Biochemist: The target is a DUF4019 domain-containing protein from Chryseobacterium.

Target sequence: MKIYITLSLLFLLLSCDFKTFRENNSQDIKEAEKVTESYYSLVEKGDKEELLKLFSKDFFESSDKNAVESVIDWQIQESKKPNYTYTLIDSQTLVEEGTDAKSEYVLTYSVQREFKTKDKITLIKENDDKIRIFKYEMTSEERK

Starting minibinder: QPLSDFEKFRRAVVRILSEILGEDVADRLNAGDIVYLRLSDDPDPDDPTGVTAVTADADELAQ

In silico complex, binder last:
């Protein structure tokens, strides 16, 4: 009886699913920044074809590509105006290790166009180990 | 008087998206005190295009 209890307890320990994670790790933030810096660099160059490749693989199956492209075209037009700049103002990252690991990178920029917005970029790491944009949120920085 | 950043952004969203999301996008952008534009892999049920444009209270968007 005691040996079965001990083996059952050991079996339960072996069944535990351990996930490890890193939160706000500086190297993980740097990896996400490479993608968001590439985003704004490509906006400045007007290279829409390469810009669209920074989005998640299924992004355009679930979203209207024409609508996304219209927003991108507008961002490109605004980037040609004087005083265009983008500044990282916040970063939140969680990188999980293990089976079905999920990595999420949330980088927030203050972007000066003709007006200021807060641009919150949510990225994920996909199965090919590339970090891609999953969500892009723009809010007016000043209240009405 | 110069336009506020809120009004500049609201007008930009209306101009960019009215042809795609319909002429009622301007009506949706008439309340609240900030403009919110979202491009997402996970579409909002109210906007199946994966593109959401609304005005909202800043406290509701502080996540």
């Amino acid at each position: 009886m005691k040996i079965y209890i001990t083996l059952s307890l050991l079996f339960l320990l072996l069944s535990c699913d351990f996930k490890t994670f890193r939160e706000n790790n500086s190297q993980d933030i740097k990896e996400a920044e490479k993608v968001t810096e590439s985003y704004y660099s490509l906006v400045e160059k007007g290279d829409k074809e390469e810009l669209l490749k920074l989005f998640s693989k299924d992004f355009f199956e679930s979203s209207d590509k024409n609508a996304v492209e219209s927003v991108i075209d507008w961002q490109i037009q605004e980037s040609k105006k004087p005083n265009y700049t983008y500044t990282l103002i916040d970063s939140q990252t969680l990188v999980e290790e293990g089976t079905d690991a999920k990595s999420e990178y949330v980088l927030t920029y203050s972007v000066q166009r003709e007006f200021k917005t807060k641009d919150k970029i949510t990225l994920i790491k996909e199965n090919d180990d590339k970090i891609r944009i999953f969500k892009y949120e723009m809010t007016s920085e000043e209240r009405k | 008087q110069p336009l506020s950043d809120f009004e500049k952004f609201r007008r930009a969203v209306v101009r960019i998206l009215s042809e795609i999301l319909g002429e009622d996008v301007a009506d949706r952008l008439n309340a609240g005190d900030i403009v919110y534009l979202r491009l997402s892999d996970d579409p909002d049920p109210d906007d199946p295009t994966g593109v959401t444009a609304v005005t909202a209270d800043a406290d509701e968007l502080a996540q």

Structural biologist: All the structures and binding effects here come from computation, not measurement.

Biochemist: Ala58, in the binder's third helix, rests against the target's Arg143. Does glutamine in place of Ala58 do anything to binding?

Structural biologist: Not really, it's predicted to be neutral. Glutamine makes no lasting target contact, so that touch on Arg143 seems dispensable. The starting design remains the incumbent, our best so far.

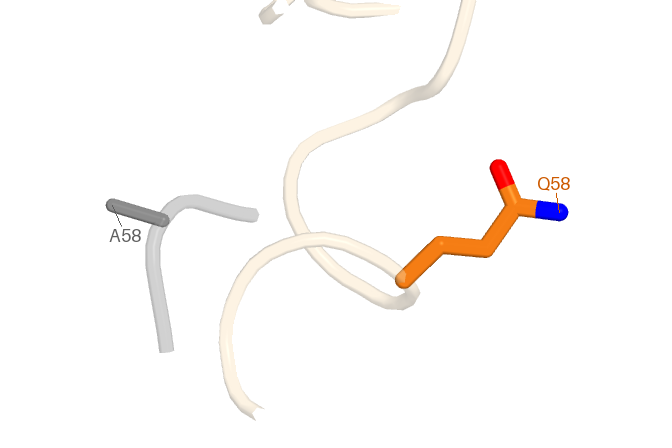
Glutamine in place of Ala58, with no target residue near enough to draw; close-ups show old side chains in gray, new ones in orange and target residues in blue. Each close-up shows one of several predicted models, with close polar atoms joined by dashes; a bond that most other predictions lack is treated as absent in the text.

Biochemist: Arg38, on the binder's first strand, lies against the target's Glu137 and like-charged Lys135. Briefly: tyrosine in place of Arg38, and binding?

Structural biologist: Impairs it severely, by prediction. The mutant has no reliable docked position. Perhaps a flexible positive side chain beside Glu137 is worth more than relief from Lys135's repulsion.

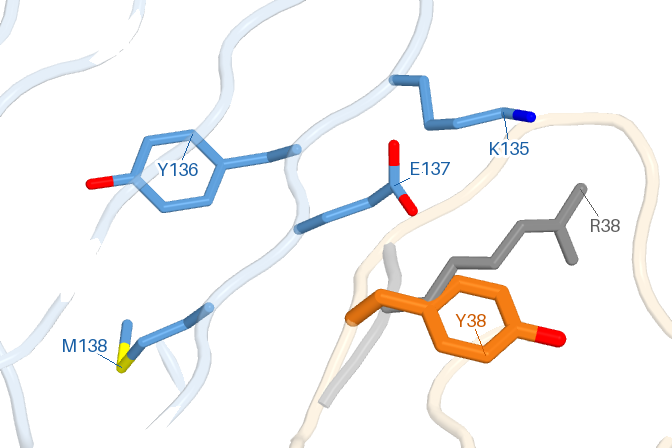
Tyrosine in place of Arg38, with the target's Lys135, Tyr136, Glu137 and Met138.

Biochemist: Phe9, in the binder's first helix, nestles against the target's Phe115, Thr117, Met138, Thr139 and Ser140. Does isoleucine in place of Phe9 give the target a stronger partner than the incumbent?

Structural biologist: No, a far weaker predicted partner, with no trustworthy binding arrangement. Isoleucine is also hydrophobic, but it probably cannot fill the space a broad aromatic ring covers.

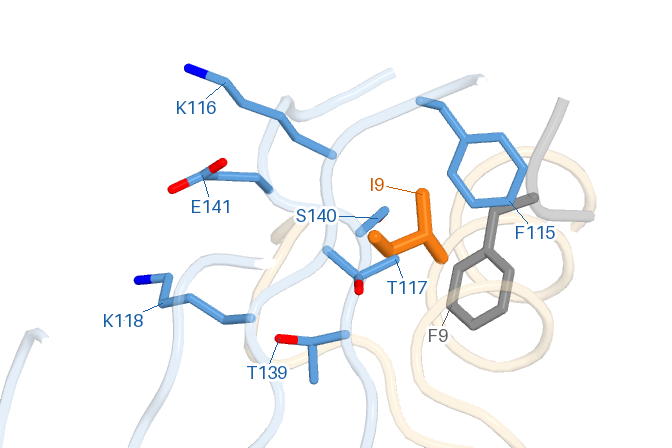
Isoleucine in place of Phe9, overlaid on the earlier pose, with target residues including Phe115, Thr117, Thr139 and Ser140.

Biochemist: The binder's loop residue Ile34 leans on the target's Arg143. Does aspartate in place of Ile34 affect binding?

Structural biologist: Yes, it strengthens predicted binding, and this mutant becomes the incumbent. Asp34 only grazes the target's Lys144, while the binder's Phe6 gains a backbone hydrogen bond to the target's Ser140. An acid may suit the target's basic tail, but its own contacts hardly explain the gain.

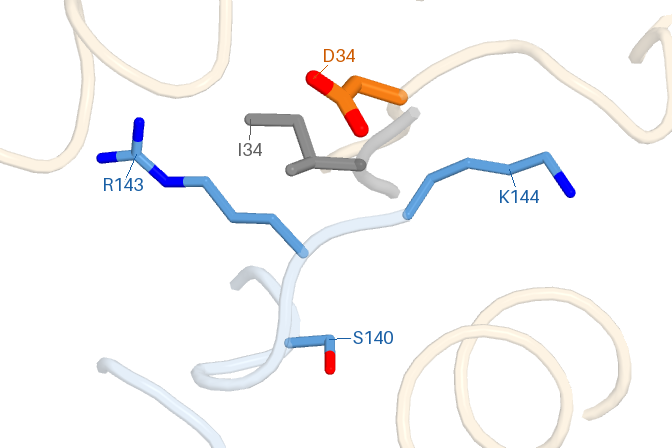
Aspartate in place of Ile34, with the target's Ser140, Arg143 and Lys144.

Biochemist: Asp41, on the binder's first strand, hydrogen-bonds to the target's Ser56 and Ser62, touches its Phe59 and pairs backbones with its Phe134. Leucine in place of Asp41, and binding?

Structural biologist: Improves it in the model, so we keep it. The binder shifts, and Leu41 settles against the target's Phe55, Val71 and Tyr136, pairing backbones with Tyr136. The binder's Leu39 held that pairing originally, so the strand appears to have slid along. Leucine likely suits this nonpolar patch, where burying a charge would be costly.

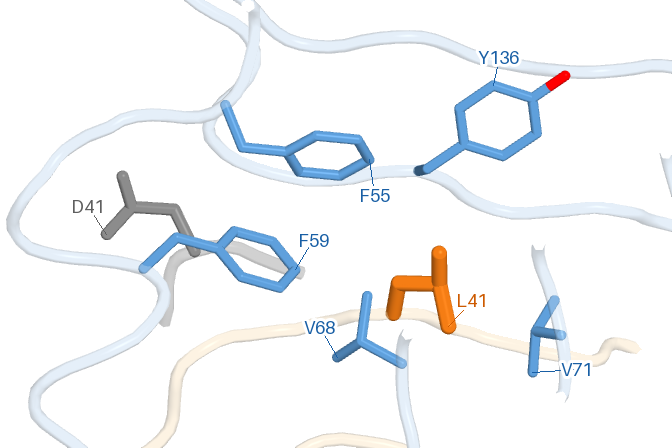
Leucine in place of Asp41, the old binder overlaid on the new pose, with target residues including Phe55, Val71 and Tyr136.

Biochemist: The binder's loop residue Asp42 forms a salt bridge with the target's Lys135. Does alanine in place of Asp42 make a stronger partner than the incumbent?

Structural biologist: Yes, a stronger one as modelled, and it takes over. Ala42 still touches Lys135 without the bridge, and the binder's Arg38 gains a hydrogen bond to the target's Thr139. A small side chain may let the neighboring strand seat better.

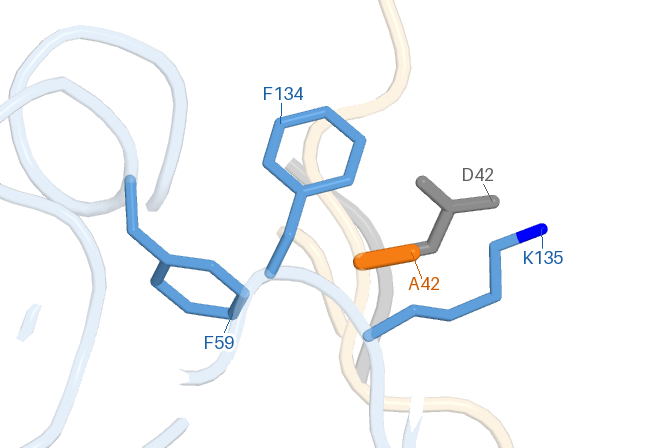
Alanine in place of Asp42, with the target's Phe59, Phe134 and Lys135.

Biochemist: Val35, on the binder's first strand, pairs backbones with the target's Lys144. Does threonine in place of Val35 change binding at all?

Structural biologist: Not really, the prediction is level and the incumbent stays. Threonine keeps the pairing, presumably because it shares valine's branched, strand-friendly shape.

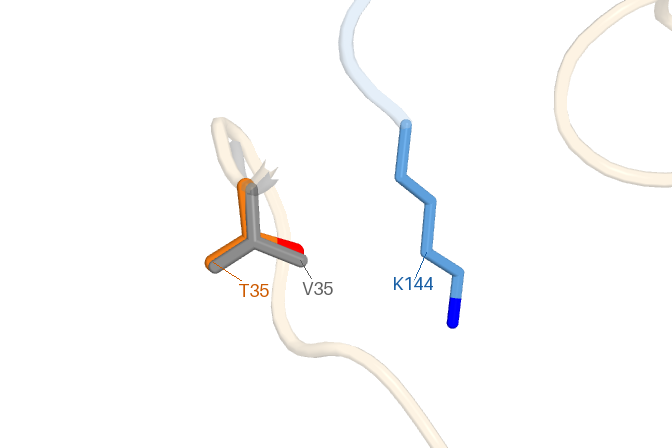
Threonine in place of Val35, with the target's Lys144.

Biochemist: Leu61, in the binder's third helix, just brushes the target's Thr139. Valine in place of Leu61, and binding?

Structural biologist: No real computed effect. Valine sits more snugly on Thr139, but the binder's Arg38 loses its salt bridge to the target's Glu137. Those changes may cancel.

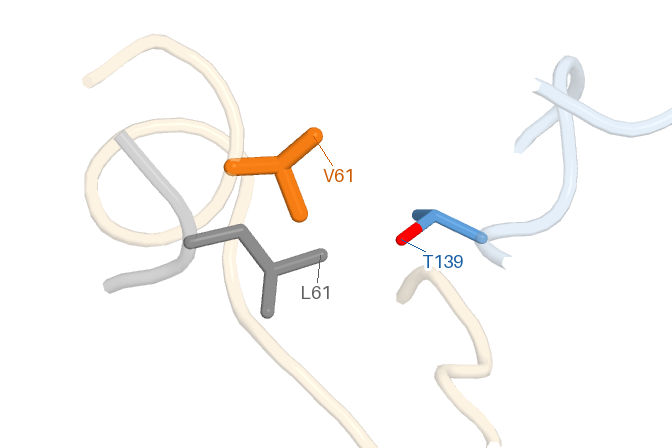
Valine in place of Leu61, with the target's Thr139.

Biochemist: Val13, in the binder's first helix, has no regular target contact. Would threonine in place of Val13 give the target a stronger partner?

Structural biologist: No, an equivalent one by prediction. Threonine doesn't engage the target either, and its similar size probably makes it tolerable.

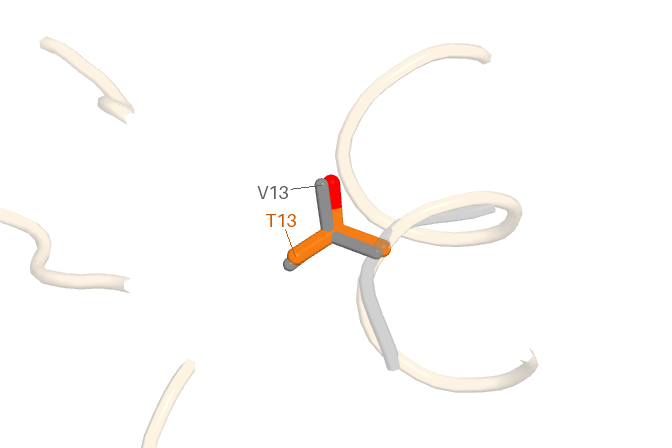
Threonine in place of Val13, with no target residue near enough to draw.

Biochemist: Ser4, in the loop before the binder's first helix, skims the target's Glu142. Does alanine in place of Ser4 do anything to binding?

Structural biologist: Not really, it models as neutral. Alanine loses that touch, and binder contacts with the target's Arg143 and Lys144 reshuffle, suggesting that this tail can lie several ways.

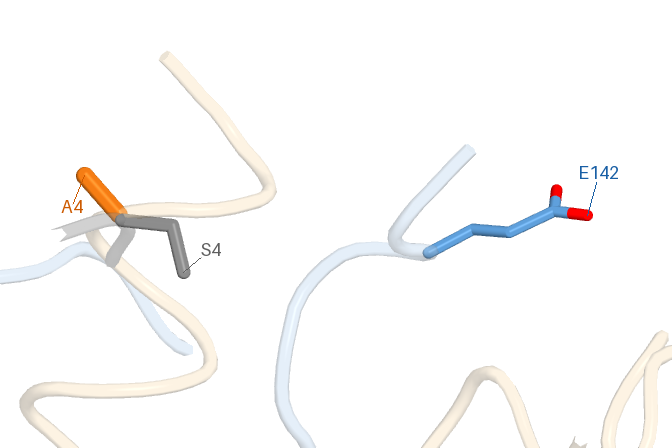
Alanine in place of Ser4, with the target's Glu142.

Biochemist: The binder's loop residue Ala42 sits against the target's Lys135. Briefly: isoleucine in place of Ala42?

Structural biologist: It impairs predicted binding, so alanine stays. Isoleucine still meets Lys135, but the binder's Thr49 loses its backbone pairing with the target's Asp64. Since alanine also beats aspartate, I infer that this loop prefers little bulk here.

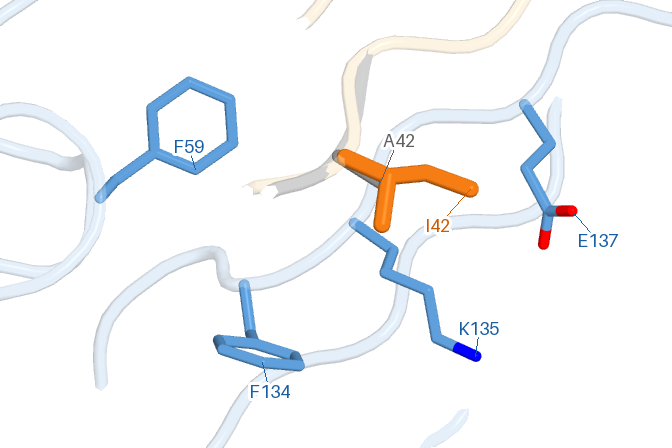
Isoleucine in place of Ala42, with the target's Phe59, Phe134, Lys135 and Glu137.

Biochemist: The binder's loop residue Ala31 makes no persistent target contact. Is the mutant with glycine in place of Ala31 a stronger partner than the incumbent?

Structural biologist: No, it's expected to be equivalent. Glycine also stays clear of the target, so the missing methyl group apparently matters little.

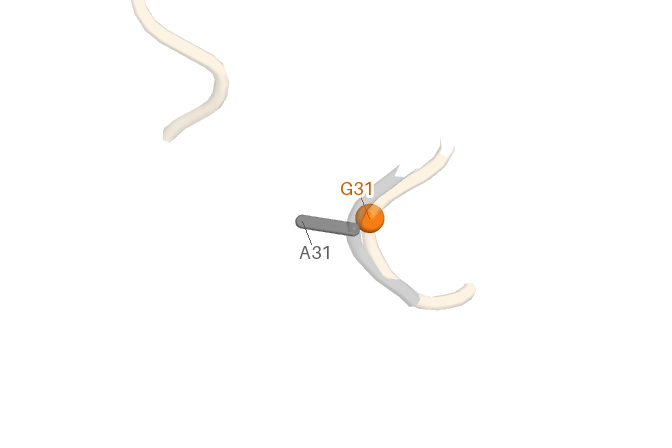
Glycine in place of Ala31, with no target residue near enough to draw.

Biochemist: And serine in place of Ala31, at that same noncontacting spot? Does it alter binding?

Structural biologist: Not really, the computed result is neutral. Serine grazes the target's Lys144, to which the binder's Asn30 gains a backbone hydrogen bond. Such peripheral additions seem to count for little.

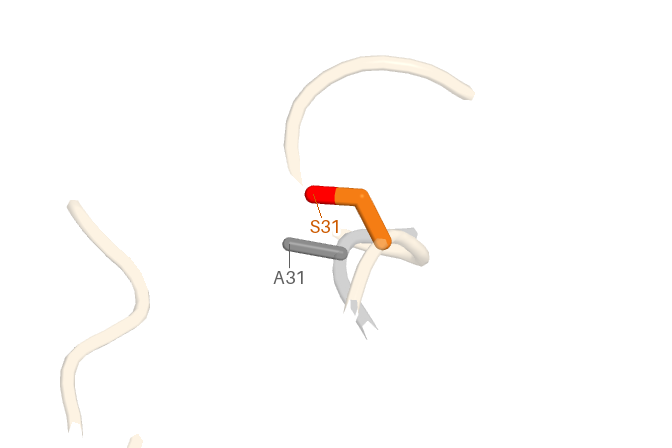
Serine in place of Ala31, with no target residue near enough to draw.

Biochemist: Leu37, on the binder's first strand, pairs backbones with the target's Ser140. Glutamate in place of Leu37, and binding?

Structural biologist: Impairs it badly, in the prediction. The pairing goes, leaving glancing contacts with the target's Met138, Thr139, Ser140 and Arg143. The binder's Phe9 also leaves the target's Trp74 and Thr117. Side chains alternate along a strand, so this charge probably lands on the nonpolar face shared with the binder's Leu39 and Leu41, disturbing the packing.

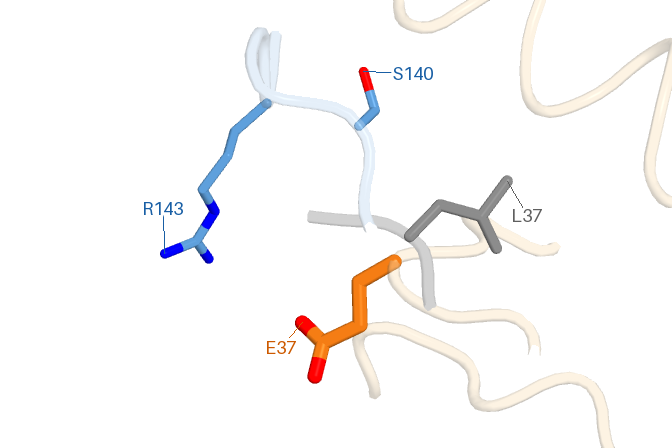
Glutamate in place of Leu37, with the target's Ser140 and Arg143.

Biochemist: In the incumbent, the binder's loop residue Asp34 forms a salt bridge with the target's Arg143. Does isoleucine in place of Asp34, restoring the original residue, make a stronger partner?

Structural biologist: No, an equivalent one as computed, so aspartate stays. Isoleucine has no stable target contact, while the binder's Ser4 gains a hydrogen bond to the target's Glu142. Aspartate's earlier advantage seems to depend on context, and may have faded when the binder shifted.

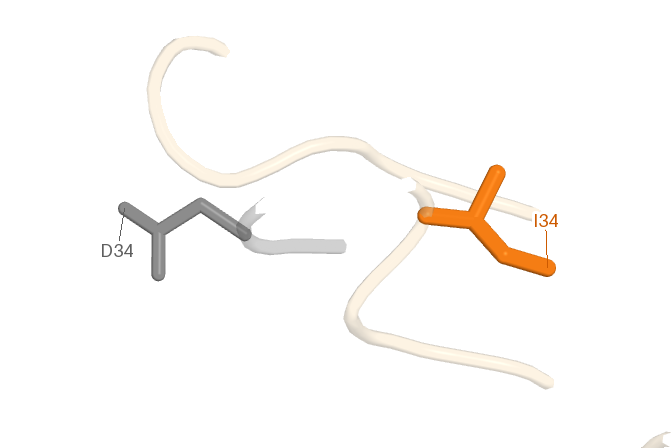
Isoleucine in place of Asp34, the old binder overlaid on the new pose, with no target residue near enough to draw.

Biochemist: Tyr36, on the binder's first strand, lies against the target's Glu142 and Arg143. Does isoleucine in place of Tyr36 influence binding?

Structural biologist: Not really, it's neutral in the model. Isoleucine rests on the target's Thr139 instead. It is a good strand former, and the ring appears unnecessary here.

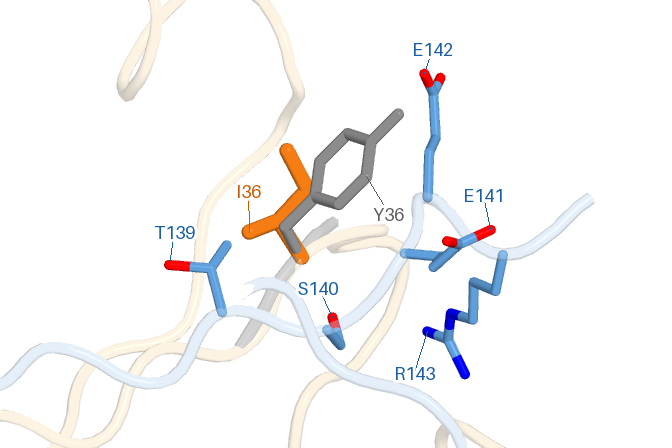
Isoleucine in place of Tyr36, with the target's stretch from Thr139 to Arg143.

Biochemist: On that binder strand, Tyr36 touches the target's Glu142 and Arg143, and Arg38 bonds to its Glu137 and Thr139. The binder's Leu39 and Leu41 both touch the target's Val71, pairing backbones with its Met138 and Tyr136 respectively. Take lysine in place of Tyr36, lysine in place of Arg38, aspartate in place of Leu39 and alanine in place of Leu41, together. And binding?

Structural biologist: Heavily impaired, by prediction, with no dependable complex. Trading the leucines for a charge and a stub plausibly strips the hydrophobic contact, but no individual swap can be blamed.

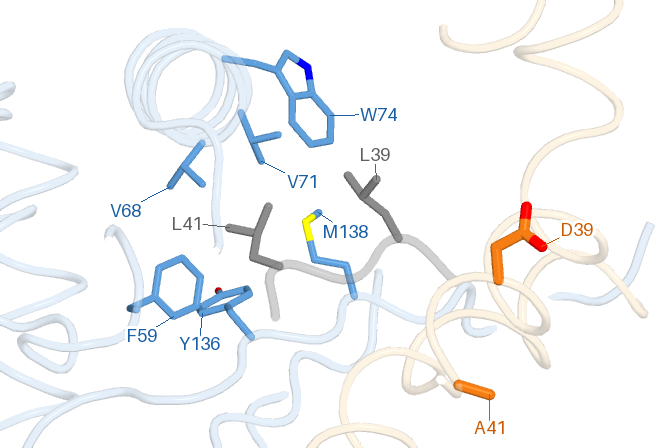
Alanine in place of Leu41 and aspartate in place of Leu39, overlaid on the earlier pose, with target residues including Val71, Trp74, Tyr136 and Met138.

Biochemist: The binder's Asp34 bridges to the target's Arg143, and its Val35 pairs with the target's Lys144. Its helical residues Leu21 and Asp59 make no consistent target contact. Combine histidine in place of Leu21, alanine in place of Asp34, threonine in place of Val35 and glutamate in place of Asp59. Is that a stronger partner than the incumbent?

Structural biologist: Yes, a stronger predicted partner, and the new incumbent. The binder's His21, Ala34 and Glu59 stay off the target, while Thr35 pairs backbones with the target's Glu142. The binder's Ser4 hydrogen-bonds to Glu142 too, and its Phe6 moves from the target's Arg143 and Lys144 toward Glu141. The strand pairing may be more regular now, but threonine alone is neutral, so the credit belongs to the combination.

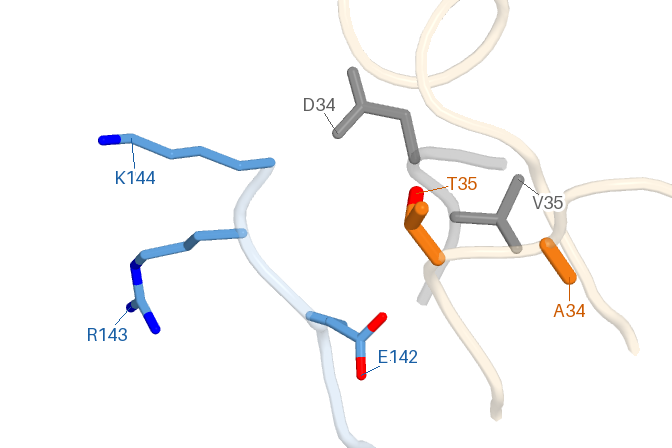
Threonine in place of Val35 and alanine in place of Asp34, with the target's Glu142, Arg143 and Lys144.

Biochemist: Which design comes out best overall?

Structural biologist: That one, carrying His21, Ala34, Thr35, Leu41, Ala42 and Glu59. It is predicted to bind far better than the starting design, with a confidently modelled interface.

Its sequence: QPLSDFEKFRRAVVRILSEIHGEDVADRLNAGDATYLRLSLAPDPDDPTGVTAVTADAEELAQ

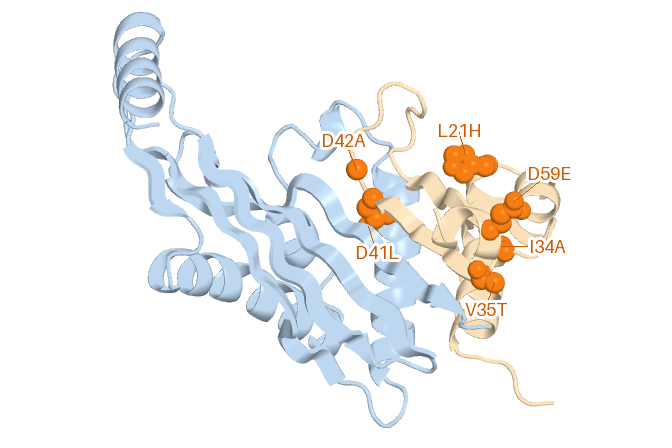
The whole final complex, with the target pale blue, the binder pale orange and side chains that differ from the start as orange spheres.

Biochemist: So what does this target want from a binder?

Structural biologist: The predictions favor a strand that pairs along the target's own, with the binder's Thr35, Leu37, Leu39 and Leu41 opposite the target's Glu142, Ser140, Met138 and Tyr136. The leucine positions appear to need substantial hydrophobic side chains, with 39 and 41 reaching the target's Val71. On the other face, the binder's Arg38 complements the target's Glu137.

They also favor an aromatic ring at binder position 9, among the target's Trp74, Phe115 and Met138, and a small residue at position 42. Binder positions 4, 13, 31, 36, 58 and 61 tolerate the swaps tried. The predictions argue against acids on the strand's hydrophobic face, tyrosine at 38, isoleucine at 9 or 42, and assuming that every salt bridge is worth keeping.